The target was an acyl-CoA thioesterase from Cytophagales.

Target sequence: MKEFSLDIDINSEDIDELGHVNNIVYLKWVQETARAHWENVAPSEMQDQNIWVVLRHEIDYKKEILINDNIQTKTKVLNMKGPLSKRQVEIYSNNILAAKAVTTWCLLNKDTRKPRNISKEYEMLFL

Starting nanobody, numbered sequentially along its chain: QVQLVESGGGLVQPGRSLRLSCAASGYSISRQTMAWYRQAPGKQRELVASIRANGNANYADSVKGRFTISRDNGKNTVYLQMNSLKPEDTAVYYCNVLSDDYWGQGTQVTVSS

Computed backbone of the complex, before any changes:
């Protein structure tokens, strides 16, 4: 199982009226982390030919995040079937789990925008 | 593929300095927490220093004030400046992406009269 982590910077606009990071921003970080993993690991040819779209997010919020917290995300692909990939993202605030998400991604051909089955070669990069 | 390549080790006298480099390829370190570990013969590998993407660094107590970790994201490289070296700093030094399982092959540092 191949893991990827990402250091996240908190911006002032991420903070809601209660002084906490807005829950919508957690999903921004979930998607950003998945994108960063793809961009860091996938060969450029693979990135040029394909695009991922989200079909579903499932997220559990466990801890509020404040402006000065140190944020790191960790992600791994749980499984891939056909064009679908289920990906876990964990958000850590000061090394404590603050949220856990499972996102269903669908692989599309970048030009036609139609679903494309994930090849064994692609699976081996992430699983 | 991801490669981390350490360099800059060698044999030096106590009190001298060395600068280690870790060059990453096939993997961008610009948004990653990077770390140096060391392993002396017969001992467990230990964390020496880590540096977050934003530049915040942490150090093991045994090296505070003597070692400085730094990064140059433009060169995809992490450094460890080691000053006031002591015989107990003798070890193989490894570069690592802290939360992921990517390791270099290591570079030997020997501090001896």

All structures and effects on binding described here were computed predictions, presumably reasonable ones, and none was measured.

The first trial, Thr33Val in the binder's CDR1, gave a variant that looked like a worse binder than the starting design in the predictions. Thr33 had hydrogen bonded to target Asp7 through both backbone and side chain, whereas valine only rested against it. Valine is close to threonine in shape but has no hydroxyl, so the likely cost was putting a nonpolar group beside a carboxylate. A new salt bridge from binder Arg52 to the same aspartate apparently did not compensate, and the starting design remained the running best.

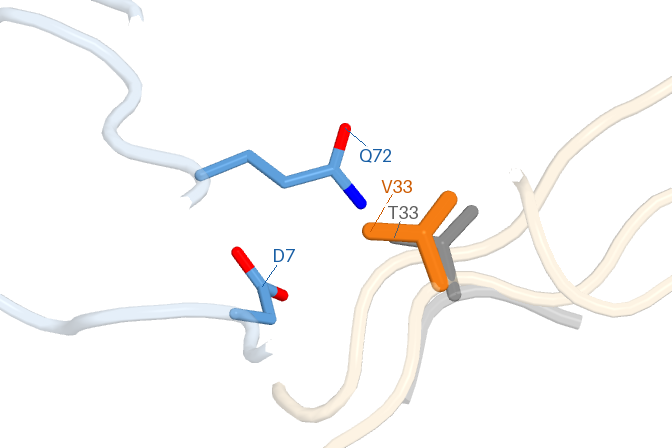
Thr33Val beside target Asp7 and Gln72, with the old side chain in gray, the new one in orange and target residues in blue. These views use one predicted model apiece and draw its polar contacts as dashes; the discussion ignores those that don't recur across predictions.

After Ser28Ala, also in CDR1, predicted binding was on par with that of the running best. Ser28 had reached target Asn40 through a backbone hydrogen bond, which alanine made as well. The serine hydroxyl therefore seemed dispensable, but with nothing gained, the swap was not kept.

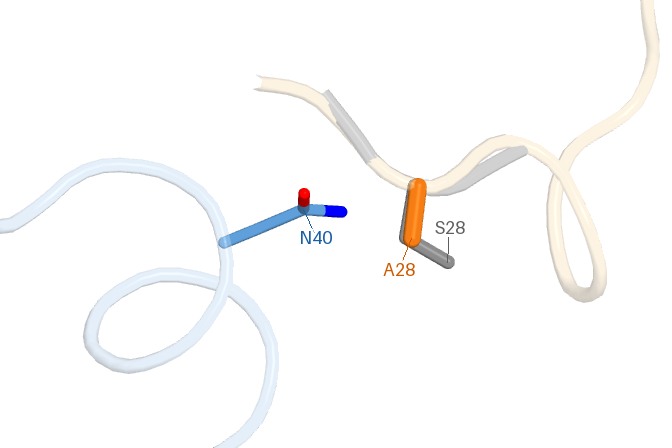
Ser28Ala shown with target Asn40.

Modeling suggested that, with Gln32Leu in CDR1 and Ala53Gly in CDR2, the binder gained affinity for the target. Leucine gave up glutamine's hydrogen bond to the backbone of target Ser5 but stayed against target Phe4, a natural partner for a hydrophobic side chain. Glycine kept the backbone hydrogen bond to target Asp7 without alanine's packing there.

The binder also shifted, bringing its Gln1 and Val2 into backbone hydrogen bonds with target Glu39 and Asn40, while its Tyr27, Ser28 and Thr33 gave up earlier contacts. This trial could not apportion credit between the swaps, and both were carried forward in the new running best.

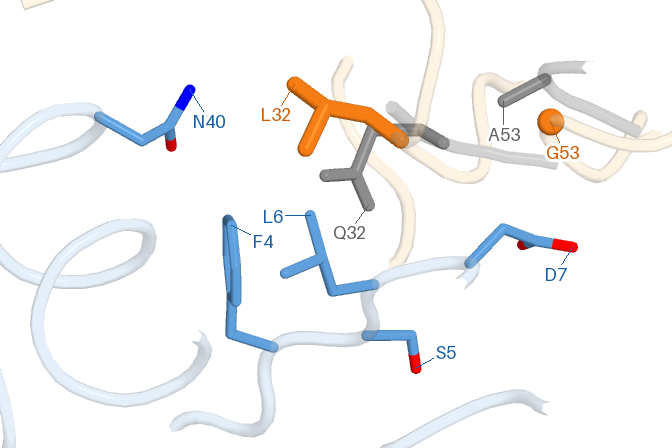
Gln32Leu and Ala53Gly with target Phe4, Ser5, Leu6, Asp7 and Asn40.

The Ser30Arg variant, another change in CDR1, looked like a better binder than the running best when modeled. Serine had made no lasting contact with the target, whereas arginine formed a salt bridge with target Asp9. Binder Tyr27 also gained a hydrogen bond to target Glu39. The long, positive side chain probably helped by reaching an acidic residue that serine could not, and Arg30 was kept.

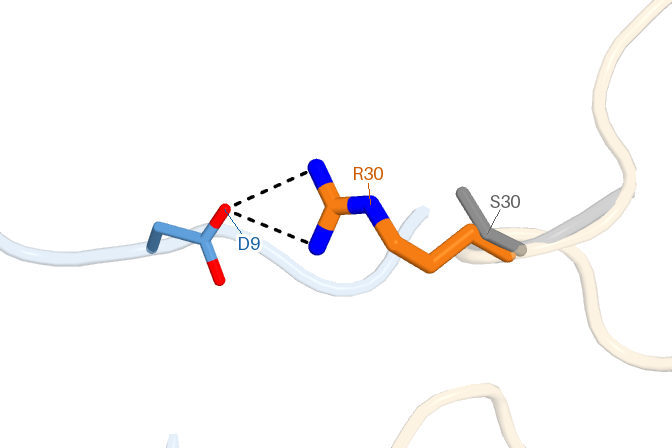
Ser30Arg shown with target Asp9.

Predicted binding after Gly53Ser in CDR2 was worse than that of the running best. Serine preserved the backbone hydrogen bond to target Asp7 and added side-chain hydrogen bonding and packing there. Elsewhere, however, binder Arg52 lost its packing against that aspartate and its hydrogen bond to target Asn95, and binder Tyr27 lost its bond to target Glu39. Making room for serine may have cost more than its own contacts returned, so glycine stayed.

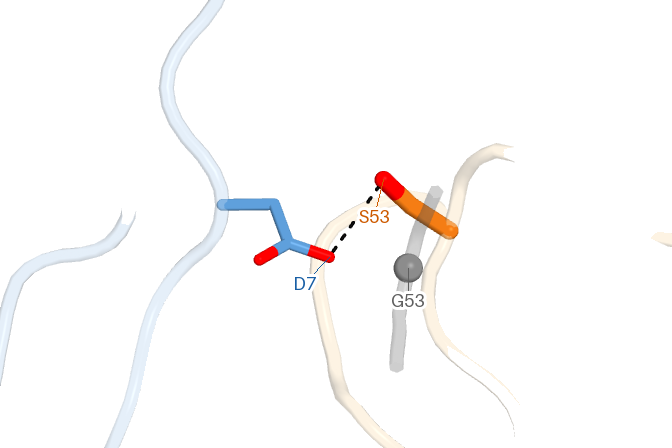
Gly53Ser shown with target Asp7.

The next trial paired Arg31Gly in CDR1 with Gly53Arg in CDR2, and modeling suggested a large loss of affinity. Arg31 had lain against target Leu6 and Asp7, paired its backbone with that of Asp7 and formed a salt bridge with target Glu32. The variant could not be placed reliably on the target, so its contacts were unknown. Losing that arginine, crowding position 53 or both could have been responsible, and neither swap was kept.

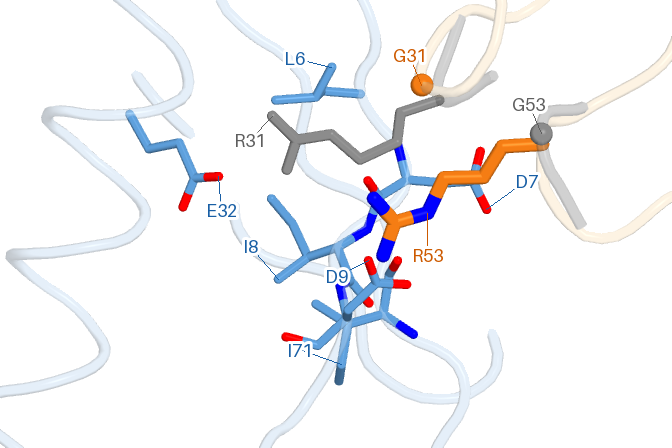
Arg31Gly and Gly53Arg laid onto the earlier design's pose, with target Leu6 through Asp9, Glu32 and Ile71.

The Arg31Met variant looked like a far worse binder than the running best in the predictions. Methionine preserved both the packing against target Leu6 and Asp7 and the backbone pairing, but could not form the salt bridge to target Glu32. Binder Arg52 also lost its hydrogen bonds to target Asn70 and Asn95. A long side chain alone was evidently insufficient, which pointed to the charge of Arg31 as important, and arginine was retained.

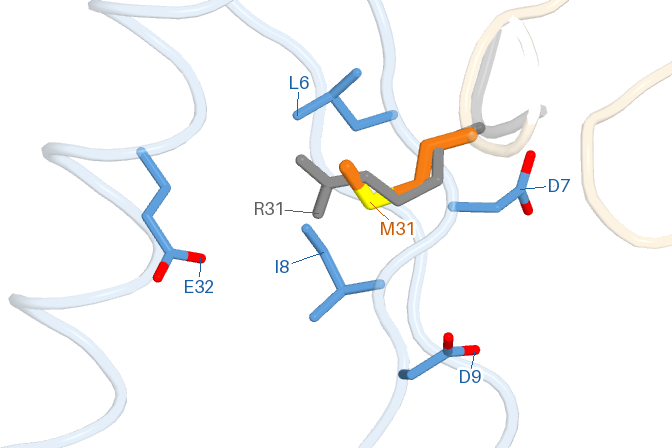
Arg31Met with target Leu6, Asp7, Ile8, Asp9 and Glu32.

After Asp100Val in CDR3, computed binding was better than that of the running best. By this stage the aspartate only grazed target Asn40, and valine made similarly light contact with target Asn40 and Val41. Binder Tyr27 and Leu32 both settled against target Asn40, although binder Thr33 lost a hydrogen bond to target Gln72. Removing a charge that had no partner may have let the neighboring residues sit closer, since valine's own contacts explained little. Val100 joined the running best.

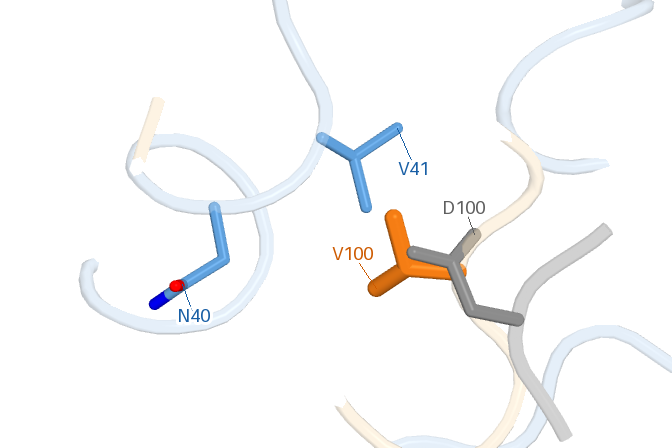
Asp100Val with target Asn40 and Val41.

Gly53Ser was then tried with Val100 in place, and modeling suggested that the binder lost affinity. As before, serine added hydrogen bonding and packing at target Asp7, but this time binder Asn54 lost its hydrogen bond to target Asn70. In both backgrounds, extra contact at position 53 seemed to come at the expense of a CDR2 neighbor. The swap was dropped.

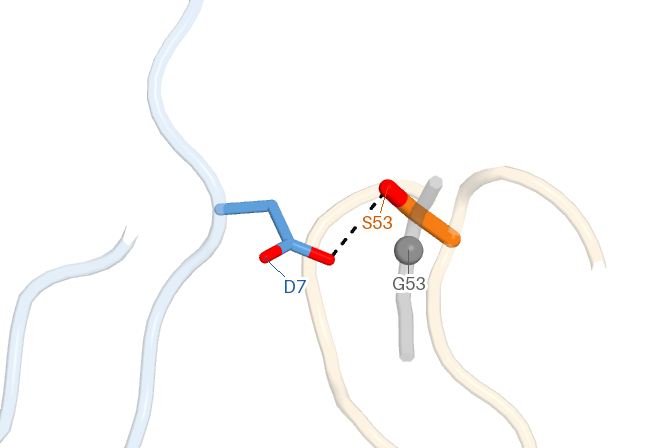
Gly53Ser in the Val100 background, with target Asp7.

The variant combining Arg31Gly in CDR1 with Val100Met in CDR3 was predicted to be a far worse binder than the running best. Glycine kept only the backbone pairing with target Asp7, giving up arginine's packing and its salt bridge to target Glu32. Methionine reached farther than valine and lay against target Phe4 and Val41. The earlier Arg31Met result made position 31 the likelier cause, but the effect of Met100 was not isolated. Both swaps were discarded.

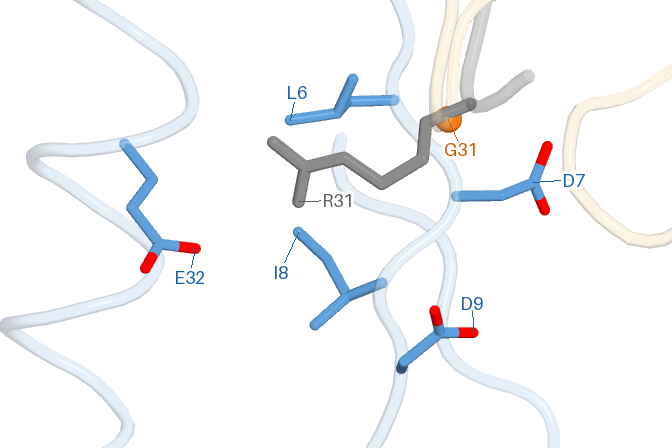
Arg31Gly with target Leu6 through Asp9 and Glu32.

Modeled binding after Leu32Val in CDR1 was far worse than that of the running best. Leucine had rested against target Phe4 and Asn40, while valine only brushed target Ser5, Asp7 and Asn40. Binder Gln1 also came away from target Ala42 and Pro43, and binder Tyr27 lost its hydrogen bond to target Glu39. Both side chains are hydrophobic, so the difference probably lay in reach and shape, valine being shorter and branched nearer the backbone. Leucine stayed.

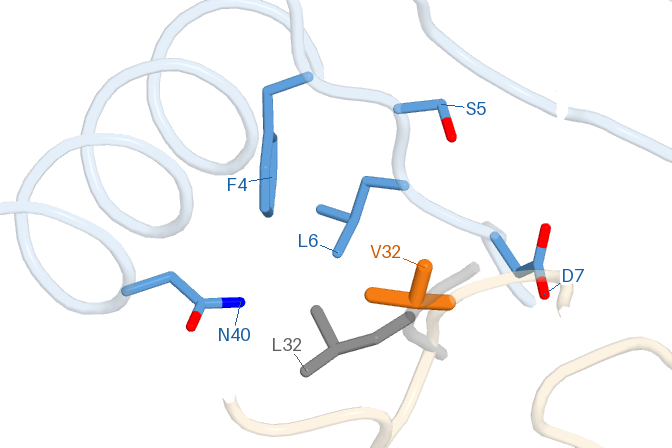
Leu32Val with target Phe4 through Asp7 and Asn40.

Modeling suggested that, upon Arg30Tyr and Thr33Asp in CDR1, the binder lost much of its affinity. Arg30 had supplied the salt bridge to target Asp9, and Thr33 had sat loosely near target Ser5, Asp7 and Gln72. No dependable arrangement of the complex emerged for the variant. Removing a positive charge and adding a negative one beside an acidic strand was plausibly unfavorable, though the effects could not be separated. The pair was not adopted.

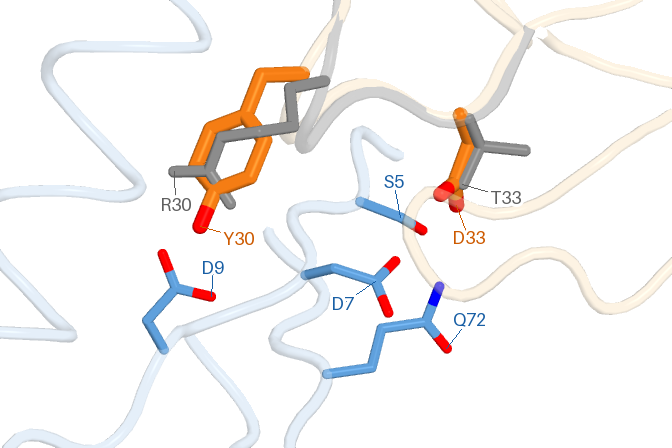
Arg30Tyr and Thr33Asp laid onto the earlier design's pose, with target Ser5, Asp7, Asp9 and Gln72.

The variant with Arg52Met and Asn54His, both in CDR2, looked like a worse binder than the running best when modeled. Arg52 had formed a salt bridge with target Asp7, hydrogen bonded to target Asn70 and Asn95, and leaned on target Gln72. Methionine kept only the last of these. Histidine exchanged asparagine's bond to target Asn70 for hydrogen bonds to target Asp7. These probably did not replace the polar network that was lost, although neither swap was tested alone, and neither was kept.

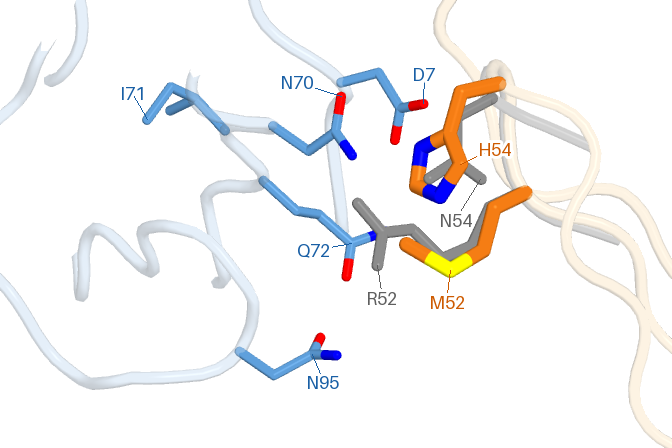
Arg52Met and Asn54His with target Asp7, Asn70, Ile71, Gln72 and Asn95.

After Tyr102Lys in CDR3, predicted binding was on par with that of the running best. Tyrosine had only skimmed target Val41, and lysine found no consistent partner. Binder Gln1 lost its packing against target Ala42 and Pro43 without evident cost. Position 102 seemed to lie at the margin of the interface, and the running best was unchanged.

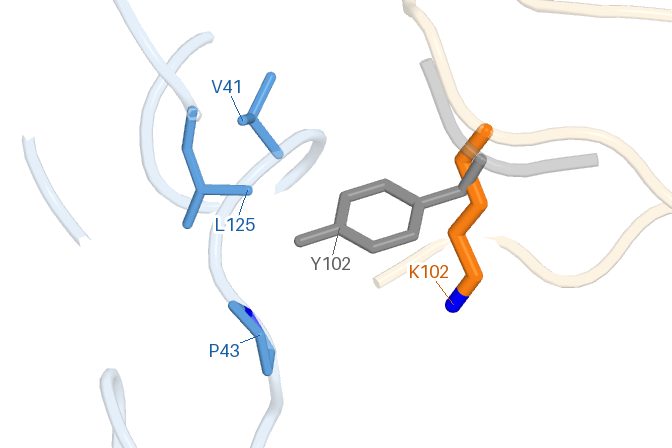
Tyr102Lys with target Val41, Pro43 and Leu125.

With Tyr102Trp at the same position, modeling suggested that the binder retained its affinity. Tryptophan added a hydrogen bond to the backbone of target Asn40, and binder Val100 closed against target Val41, but binder Gln1 lost contacts along target Val41 to Pro43. The gains and losses may have canceled, or all may have mattered little. Tyrosine was left in place.

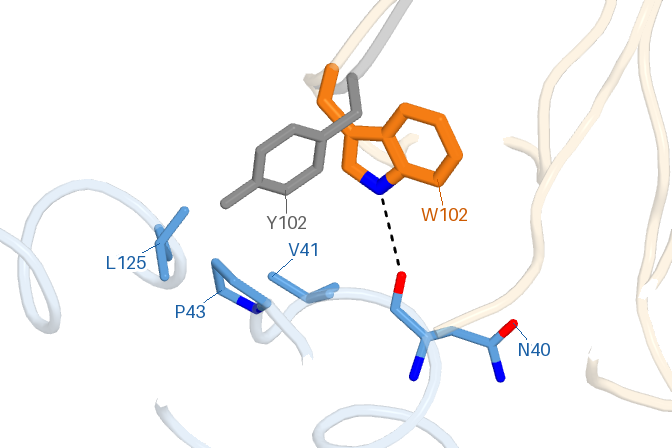
Tyr102Trp with target Asn40, Val41, Pro43 and Leu125.

The Gly53Ala variant, which restored the starting CDR2 residue, looked like a worse binder than the running best in the predictions. Alanine pressed against target Asp7 but lacked glycine's backbone hydrogen bond to it, and binder Asn54 lost its bond to target Asn70. This reversal isolated one half of the earlier Gln32Leu and Ala53Gly pair, suggesting that glycine helped in its own right, at least in this background. Gly53 was retained.

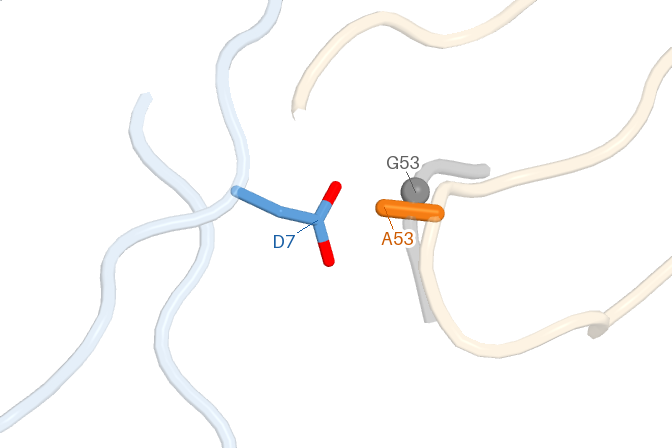
Gly53Ala shown with target Asp7.

Computed binding after Gly53Asn was worse than that of the running best. Asparagine kept the backbone hydrogen bond to target Asp7 and added packing, yet the bond from binder Asn54 to target Asn70 disappeared again. With serine, alanine and asparagine all falling short, the simplest inference was that this turn needed glycine's small size or backbone freedom, whatever the polarity of the replacement. The swap was set aside.

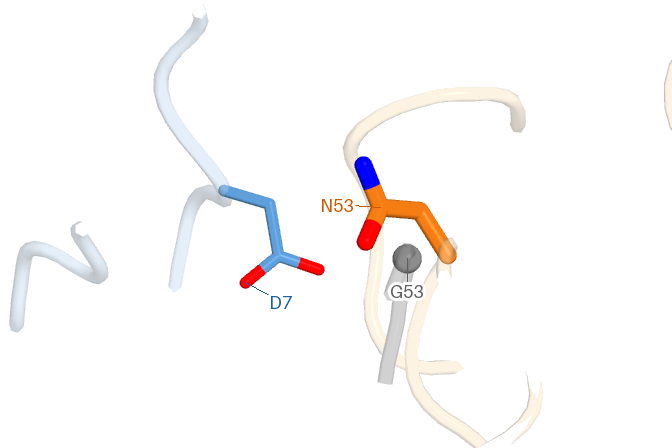
Gly53Asn shown with target Asp7.

Modeling suggested that, upon Arg30Tyr in CDR1 and Arg52His in CDR2, the binder suffered a large loss of affinity. The arginines had formed salt bridges with target Asp9 and Asp7, respectively, and neither tyrosine nor a mostly neutral histidine offers the same charge. The variant's position on the target was too uncertain to read contacts from. Weaker attraction to the acidic strand was a reasonable explanation, though neither swap could be blamed alone, and both were rejected.

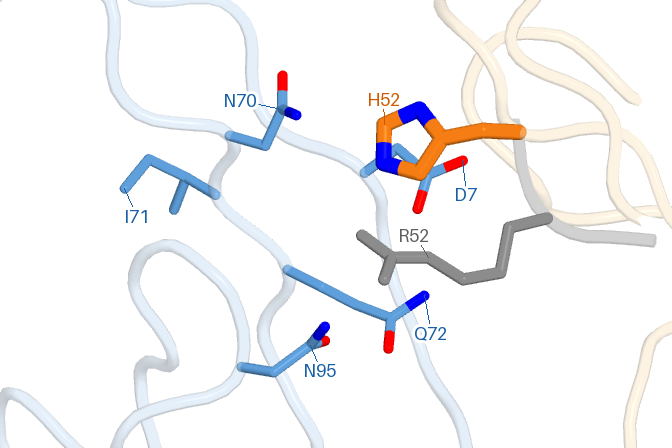
Arg52His with target Asp7, Asn70, Ile71, Gln72 and Asn95.

The best design overall carried Ser30Arg, Gln32Leu, Ala53Gly and Asp100Val. It was predicted to bind far better than the starting nanobody, and its interface was modeled with confidence.

Final sequence: QVQLVESGGGLVQPGRSLRLSCAASGYSIRRLTMAWYRQAPGKQRELVASIRGNGNANYADSVKGRFTISRDNGKNTVYLQMNSLKPEDTAVYYCNVLSVDYWGQGTQVTVSS

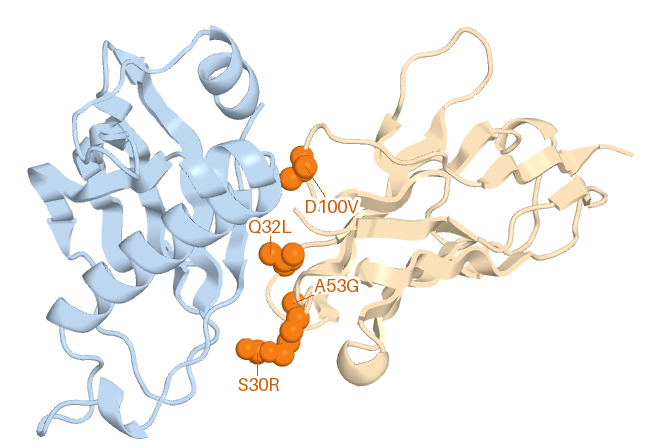
The whole final complex, with the target in pale blue, the binder in pale orange and the side chains that differ from the start as orange spheres.

Taken together, the predictions favored a binder that met the target's acidic residues with long, positive side chains: binder Arg30 for target Asp9, Arg31 for target Glu32 and Arg52 for target Asp7. Single swaps supported the first two, while Arg52 was changed only in pairs. The predictions also favored a hydrophobic residue with leucine's reach at binder position 32, against target Phe4 and Asn40, along with glycine at 53 and valine over aspartate at 100. Threonine was preferred to valine at 33 in the starting pose.

Around that core, binder Gln1 and Tyr27 engaged target Glu39 and its neighbors, and binder Asn54, Ser99 and Asp101 met target Asn70, Glu3 and Lys2, respectively, though none of these was swapped alone. Binder positions 28 and 102 tolerated the swaps tried without benefit. The changes to avoid, by these predictions, were removing the interface arginines, shortening Leu32, probably placing an acid near target Asp7, and adding a side chain at position 53, even one that made extra contacts of its own.